# Tuning a minibinder against a flavin reductase-like domain

A site that mixes hydrophobic side chains with charges of both signs poses a chemical problem: a binder has to cover the nonpolar surface without stripping water from charged groups that it cannot pair. The target here, a flavin reductase-like domain-containing protein, presented such a site, with valine, isoleucine, leucine and proline lying among glutamates and arginines.

Target sequence: MKRVVQPKVLYFGTPVVLVSSRNPDGTTNLGPMSSAWWLDRSAMLGMSASSQTVRNLVERPECVLNLVEPAMVAALDRIALLTGASEMSEAKRRRGYRYEPDKFTAAGLTREPGGLVAVDAVQESPITLEGHIVAIHRVGPEGSNLRALELAVERVNVREDLLMDQHPTHIDPLRWDPLIMKFTEYFAGGRPAYASSLARGWDMPPLQPTSPLQI

Starting minibinder, 93 residues: GLELFKKTRKLGKEAIAKKDKALMEEFFKLFKEHMKKFNALFAEKAKTEKDKSALFEFRLEAAQPSSKLFRLAYKAIRIDPSVAPLHKEVARR

Predicted starting complex, target first:
Amino acid sequence: MKRVVQPKVLYFGTPVVLVSSRNPDGTTNLGPMSSAWWLDRSAMLGMSASSQTVRNLVERPECVLNLVEPAMVAALDRIALLTGASEMSEAKRRRGYRYEPDKFTAAGLTREPGGLVAVDAVQESPITLEGHIVAIHRVGPEGSNLRALELAVERVNVREDLLMDQHPTHIDPLRWDPLIMKFTEYFAGGRPAYASSLARGWDMPPLQPTSPLQI
Amino acid sequence: GLELFKKTRKLGKEAIAKKDKALMEEFFKLFKEHMKKFNALFAEKAKTEKDKSALFEFRLEAAQPSSKLFRLAYKAIRIDPSVAPLHKEVARR
Repeated sequence: MKRVVQPKVLYFGTPVVLVSSRNPDGTTNLGPMSSAWWLDRSAMLGMSASSQTVRNLVERPECVLNLVEPAMVAALDRIALLTGASEMSEAKRRRGYRYEPDKFTAAGLTREPGGLVAVDAVQESPITLEGHIVAIHRVGPEGSNLRALELAVERVNVREDLLMDQHPTHIDPLRWDPLIMKFTEYFAGGRPAYASSLARGWDMPPLQPTSPLQI
Repeated sequence: GLELFKKTRKLGKEAIAKKDKALMEEFFKLFKEHMKKFNALFAEKAKTEKDKSALFEFRLEAAQPSSKLFRLAYKAIRIDPSVAPLHKEVARR
């Protein structure tokens, strides 16, 4: 039996991402978010037009998507209610947001130069995606401040211990453990649920022999 | 504006096709000039446009040509990584 409900947020299990963008003064802003998805070599990022991230990307479209693993959750939480925009709505102020232009220091995270893009990545992030914004779309009813940013992914950097031993250019789904957002709470430790026919159809490497399958 | 973009894109495509570092260096010089003019355009618009939403839309519309130049820059860097610092100079402006 199902009930009709009105959830406060619609985060049903989405990946947590730290978006790097370049501020006007040349420093790098970090914007935590979890409204992200991928299709082929593109990513779509859902963000407010008033965010420092969107303001930065309109002028300087290069960015890094820093994927987040569970070990980083405390660092993420230290910046969750921080904004790089000195102007903020009354609603944000009432929710406890505070202006912080240096989120690397606030989180205890380390800058790392991008290989292609002129934006710093997060060194502690195990997977970083370098790219640039190619389009920005309006989201929601007329007058909404929400935007969907279309990112062309140009380079994928992966920490070596996430790569398959027998296929060292492939990310091992048993080793990659994404931090997941569900209804403003953080989750991790997903386990294998089923032997996938999709993996076979896409010619994905078989899971490594020493990695247990848990269905 | 448009003439500089077209010249820059044509040069970038040629530099990539020939894998010619000297042409890549010329491409990055023109790309930097393009970005300076693009930024100056927004600075002038911001002096007269008080509606932040309208200024934001103006900026979005004008940014589309720059994406094509970024893609050419990344192709150049993949061919010859020694030009990567030139791209960093473009991004600083």

All structures and effects on binding were predicted by computer, not measured.

In the starting model, binder helix 3 supplied most of the interface, reaching from V54 and V58 on a target helix, across strand residues I136 and H132, to L116 in a target loop. Binder helix 4 met target R22, R60 and E62. Each mutant was made from, and compared with, the baseline, meaning the best design up to that point.

## S67F

The S67F mutant, altered in binder helix 3, scored far above the starting design. Serine had made a hydrogen bond to target H132, whereas phenylalanine lay against target V58, P61 and I133. Covering this nonpolar patch was probably worth more than the small polar contact it replaced.

The surroundings changed too. Binder F38 and F42, in helix 2, reached target E59, and F42 also met target V58. Binder R59 drew back from those residues, and binder F70 left target H132. S67F was carried forward.

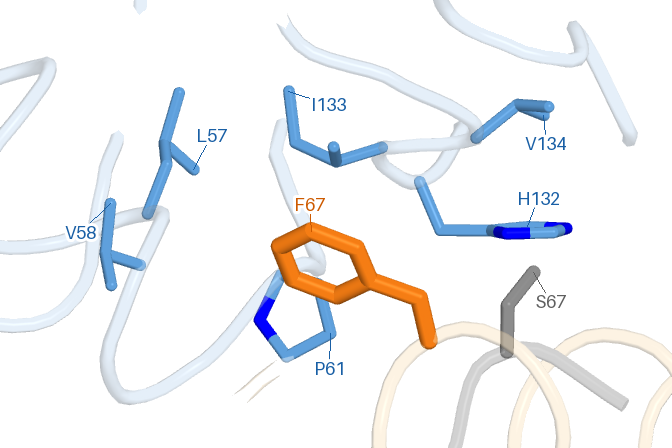
S67F beside target V58, P61, H132 and I133, with the old side chain in gray, the new one in orange and target residues in blue. These views use one predicted model apiece and draw its polar contacts as dashes; the description keeps to bonds found in a majority of the models.

## R59K

R59K, also in helix 3, ranked far lower than the baseline and was set aside. The arginine had only grazed target V58, while the lysine formed a salt bridge with target E59. These contacts did not explain the large drop, but they showed that a new ion pair was no guarantee of a better rank.

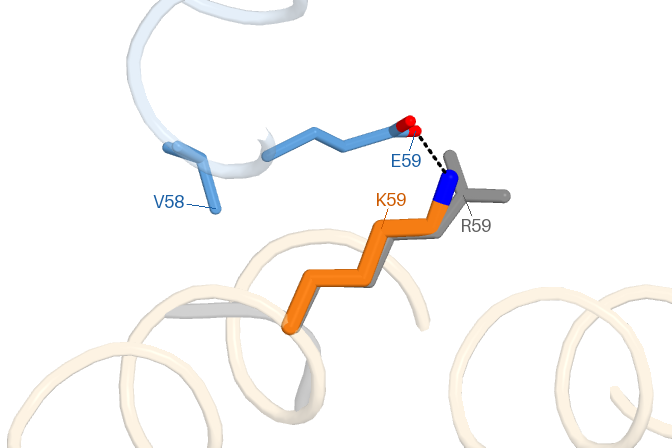
R59K with target V58 and E59.

## Y74Q

With Y74Q in helix 3, the design underperformed the baseline in silico. Tyrosine had hydrogen-bonded to target E62 while resting against target L116, H132 and E154. Glutamine still touched H132, but its hydrogen bond went to the L116 backbone. The binder shifted on the target, and its F38 and F42 lost their contacts with the target helix. The tyrosine, which was retained, may have helped set the position of the whole binder.

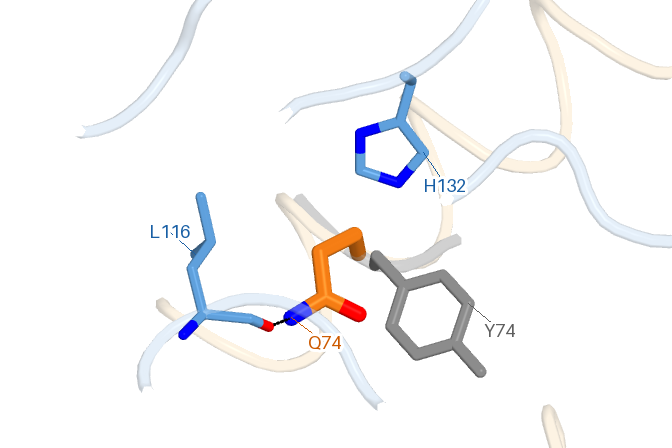
Y74Q near target L116 and H132, with the old binder laid onto the new pose.

## E57D

Shortening an acidic side chain in helix 3 through E57D left the rank about the same. Glutamate had formed salt bridges with target R138 and R147, and aspartate kept only the one to R138. The link to R147 therefore seemed to add little. The baseline did not change.

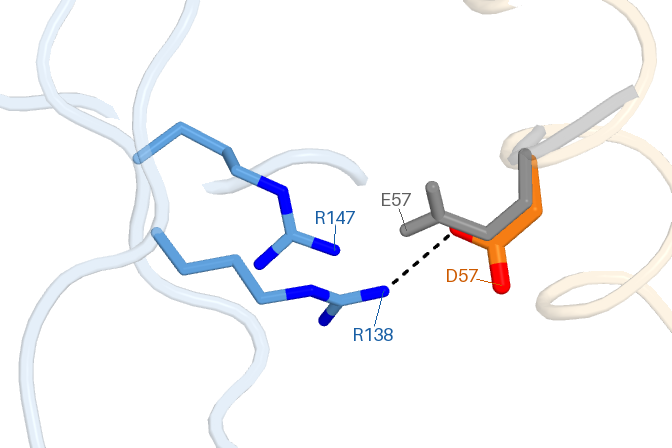
E57D with target R138 and R147.

## R93V

At the binder's C-terminus, R93V ranked better than the baseline. The arginine had paired with target E59 and leaned on target R60, but its positive charge sat close to those of target R22 and R60. The valine mutant made a backbone hydrogen bond to R60, and relief of the repulsion plausibly outweighed the lost salt bridge.

Elsewhere, binder N39 gained a hydrogen bond to target R60, binder V90 lost its backbone bond to that residue, and binder K88 left target A118. The baseline became S67F+R93V.

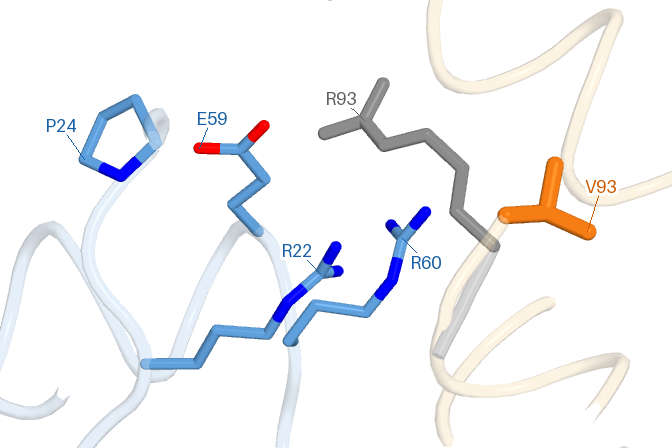
R93V among target R22, P24, E59 and R60.

## A63W

The helix 3 mutant A63W scored far below the baseline. Alanine had sat against target V58. Tryptophan hydrogen-bonded to the backbone of that residue and touched target P61, but binder M35, F38 and N39 lost contacts with target E59 or R60. The bulky indole probably wedged helix 2 away from the target, at a cost greater than its local gains. Alanine stayed.

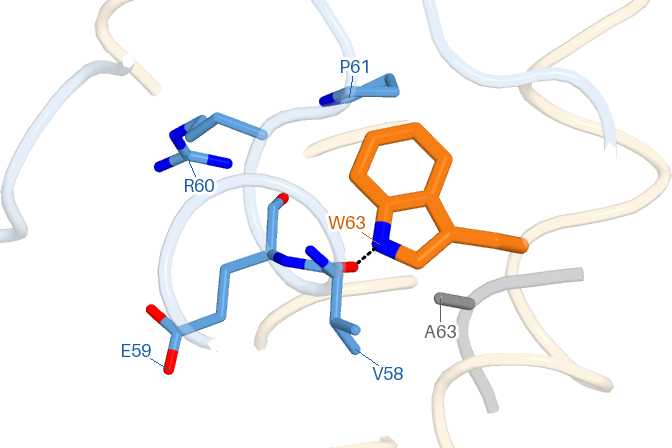
A63W beside target V58, E59, R60 and P61.

## L72M

L72M ranked about level with the baseline and was not adopted. Although the position lay in helix 3, neither leucine nor methionine made lasting contact with the target, which was consistent with tolerance of a similar nonpolar side chain.

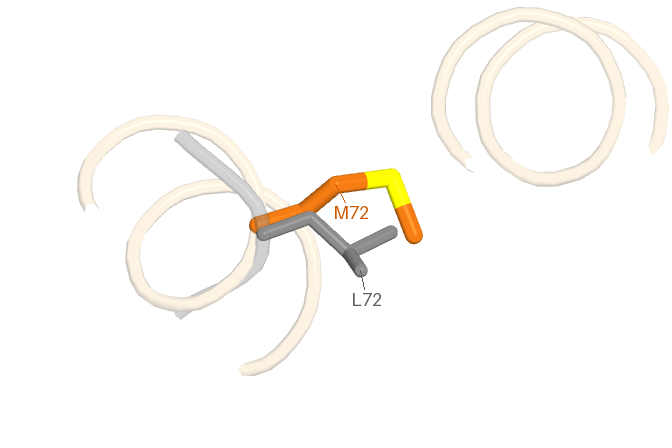
L72M, with no target residue close enough to be drawn.

## M35Y

In helix 2, M35Y ranked worse than the baseline. Methionine had rested against target R60. Tyrosine preserved that contact and added a hydrogen bond to the backbone of target E59, but the bond from binder N39 to target R60 disappeared. The larger ring may have disturbed its neighbor one helical turn away, and methionine was kept.

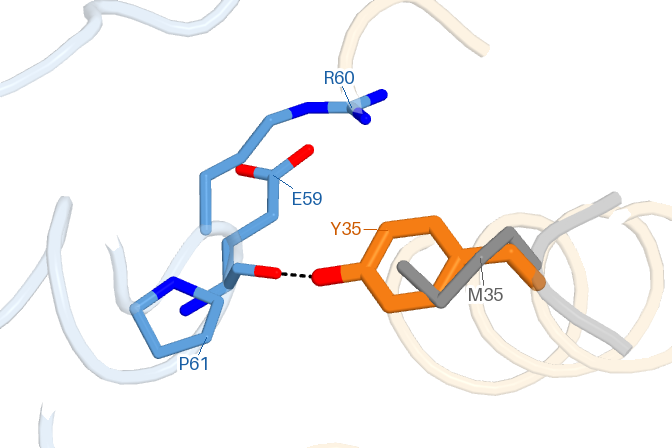
M35Y with target E59, R60 and P61.

## L60R

Introducing a charge into helix 3 with L60R put the mutant far lower in rank than the baseline. Both side chains touched target I136, so the mutation brought a charged residue to a hydrophobic partner, probably at a cost in solvation. Despite some new contacts elsewhere, binder F67 lost target V58, binder R71 lost target H132, and binder M35 lost the target's own R60. The mutation was dropped.

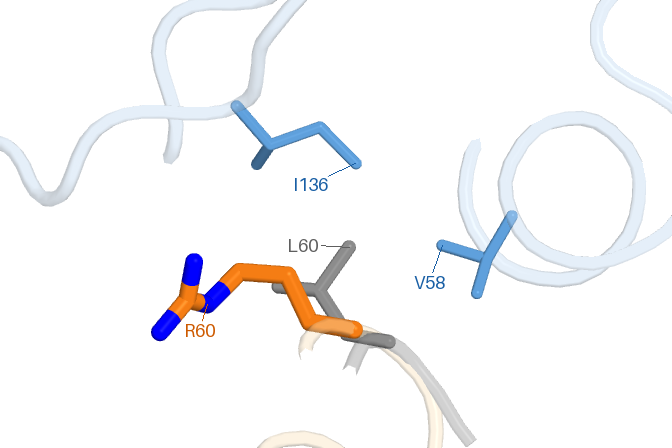
L60R beside target V58 and I136.

## V93Y

The C-terminal mutation V93Y scored below the baseline. Tyrosine made the same backbone hydrogen bond to target R60 as valine, so the contacts gave no clear reason for the decline. The ring added bulk without finding a partner, and valine remained.

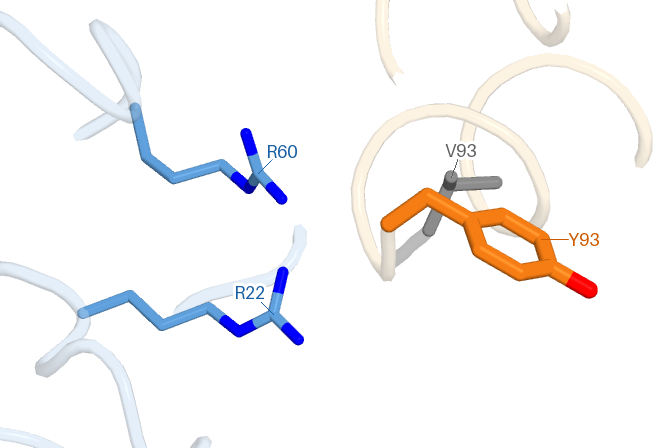
V93Y with target R22 and R60.

## Y74K

Y74K underperformed the baseline in silico by a wide margin. Lysine formed salt bridges with target E62 and E154, hydrogen-bonded to the backbone of target L116 and still touched target H132. However, the tyrosine's broad packing was gone, the binder moved, and its M35, F38 and N39 lost target contacts.

Both glutamine and lysine had thus shifted the pose and loosened helix 2. This suggested that flexible polar side chains could not stand in for the ring, even with a complementary charge. Y74 was again retained.

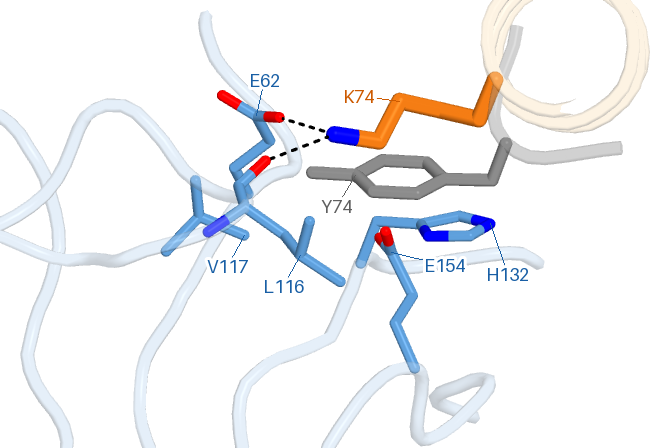
Y74K among target E62, L116, V117, H132 and E154.

## F70R

The F70R mutant, in helix 3, ranked far worse than the baseline and was discarded. Phenylalanine had covered target P61 and E62. Arginine touched P61 and target H132 but formed no salt bridge with E62. Binder M35, N39 and F42 also lost contacts, and binder R92 came near the like charge of target R22. A flat, uncharged ring appeared to suit this spot better than a cation, despite the acid nearby.

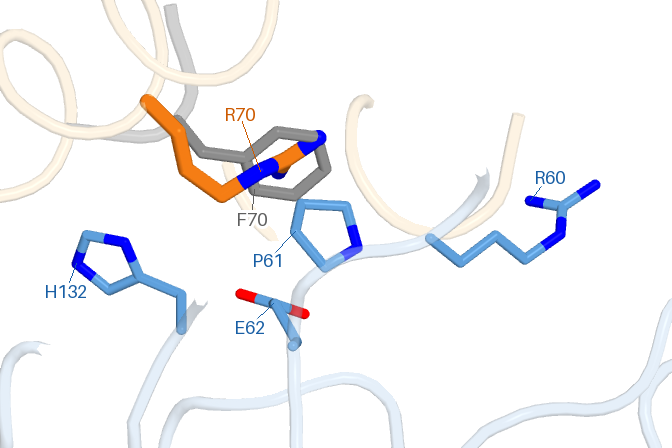
F70R with target R60, P61, E62 and H132.

## L60M

L60M scored below the baseline. Methionine maintained the leucine's contact with target I136 and also reached target V58, yet binder M35, N39 and A91 lost their interactions with target R60. The penalty was smaller than for arginine, which suggested that this position favored a nonpolar residue and that the compact, branched shape of leucine mattered as well. Leucine stayed.

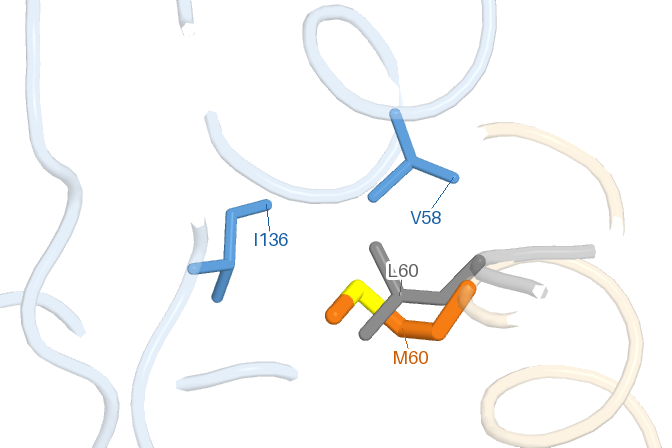
L60M beside target V58 and I136.

## H87Y

In helix 4, H87Y ranked lower than the baseline. Histidine had hydrogen-bonded to target E62, and tyrosine did the same while also pressing against it. No lost contact accounted for the result, although the longer side chain may have fitted less comfortably. Histidine was kept.

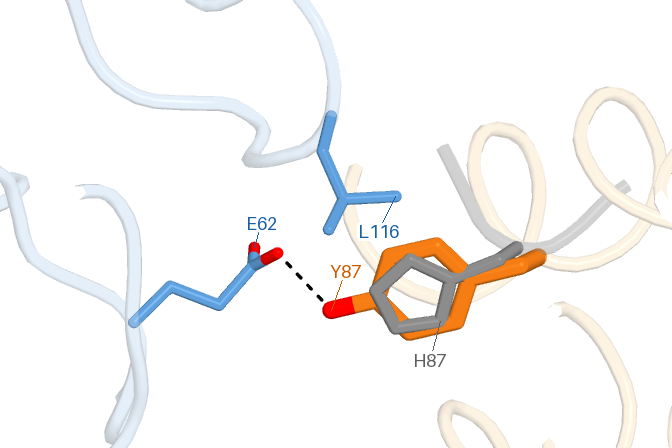
H87Y with target E62 and L116.

## N39H

The helix 2 mutant N39H outperformed the baseline in silico. Asparagine had hydrogen-bonded to target R60, whereas histidine bonded to target E59 and lay against both E59 and R60. An imidazole ring offers a flat face along with polar atoms, which may have suited these adjacent, oppositely charged residues.

The gain came even though binder M35 and A91 lost contacts with target R60 and binder R92 lost a backbone hydrogen bond to target R22. The baseline became S67F+R93V+N39H.

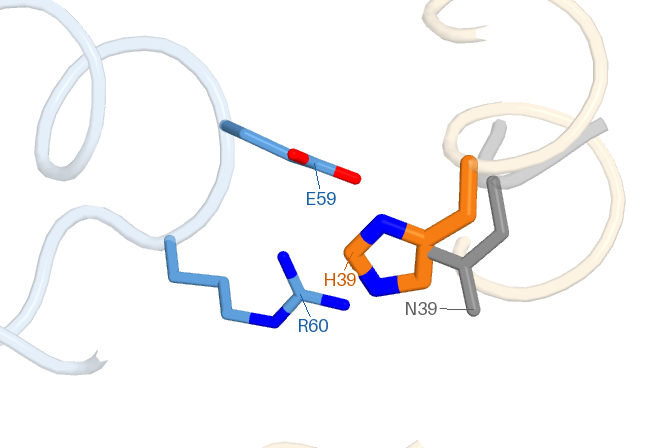
N39H beside target E59 and R60.

## H39D

Placing an acid at the same position, H39D, gave a mutant that ranked worse than the baseline. Aspartate formed a salt bridge with target R60, and the contacts of binder M35, A91 and R92 returned. However, the histidine's packing and hydrogen bond were lost, and the carboxylate sat near target E59. As with arginine at binder position 93, attracting one of these target neighbors probably meant repelling the other. H39 remained.

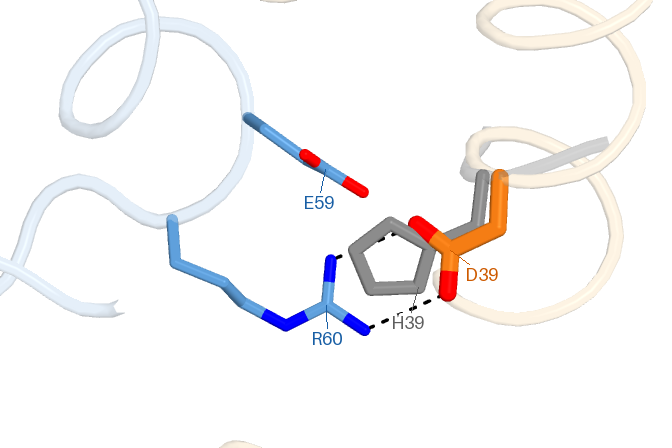
H39D beside target E59 and R60.

## E57A

E57A scored about the same as the baseline and was not carried forward. Alanine gave up the salt bridges to target R138 and R147 and had no persistent contact of its own. Together with E57D, this implied that the ion pairs contributed little, perhaps because water solvated these charges about as well as they stabilized each other.

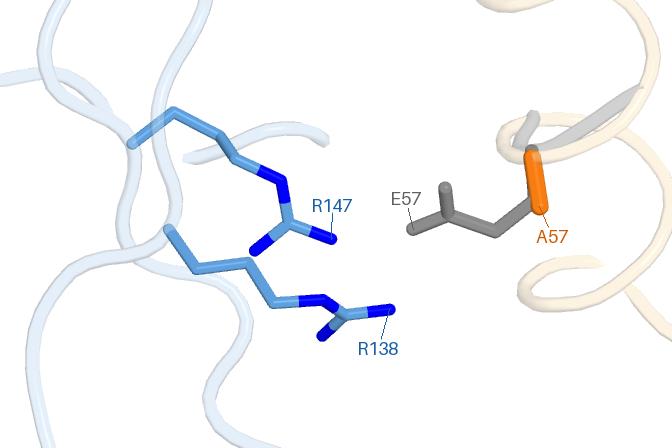
E57A with target R138 and R147.

## S67F+R93V+N39H

The best design overall carried S67F+R93V+N39H. It ranked far higher than the start, and its interface was predicted with confidence.

Final sequence: GLELFKKTRKLGKEAIAKKDKALMEEFFKLFKEHMKKFHALFAEKAKTEKDKSALFEFRLEAAQPSFKLFRLAYKAIRIDPSVAPLHKEVARV

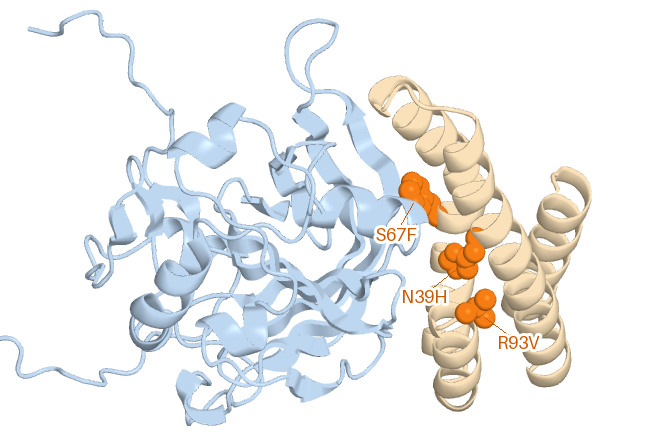
The whole final complex, with the target in pale blue, the binder in pale orange and the side chains of S67F+R93V+N39H as orange spheres.

The predictions favored an interface built on nonpolar and aromatic residues in binder helix 3: phenylalanine at 67 over target V58, P61 and I133, phenylalanine at 70 over target P61 and E62, and leucine at 60 against target I136. They also favored a small residue at binder position 63 and a tyrosine at 74, combining ring packing with a hydrogen bond to target E62. Binder F38, F42 and F56 added modelled contacts with the target helix but were never varied. Around this core, the preferred binder residues were histidine at 39 and 87 and a compact, neutral valine at 93, while positions 57 and 72 tolerated the changes tried.

The predictions disfavored charges in place of the binder's core residues at 60, 70 and 74, lysine at 59, and larger rings at 35, 63, 87 and 93. They also disfavored charged side chains that faced target E59 and R60 together. Overall, predicted binding benefited more from well-fitted, uncharged side chains that left helix 2 against the target than from additional salt bridges.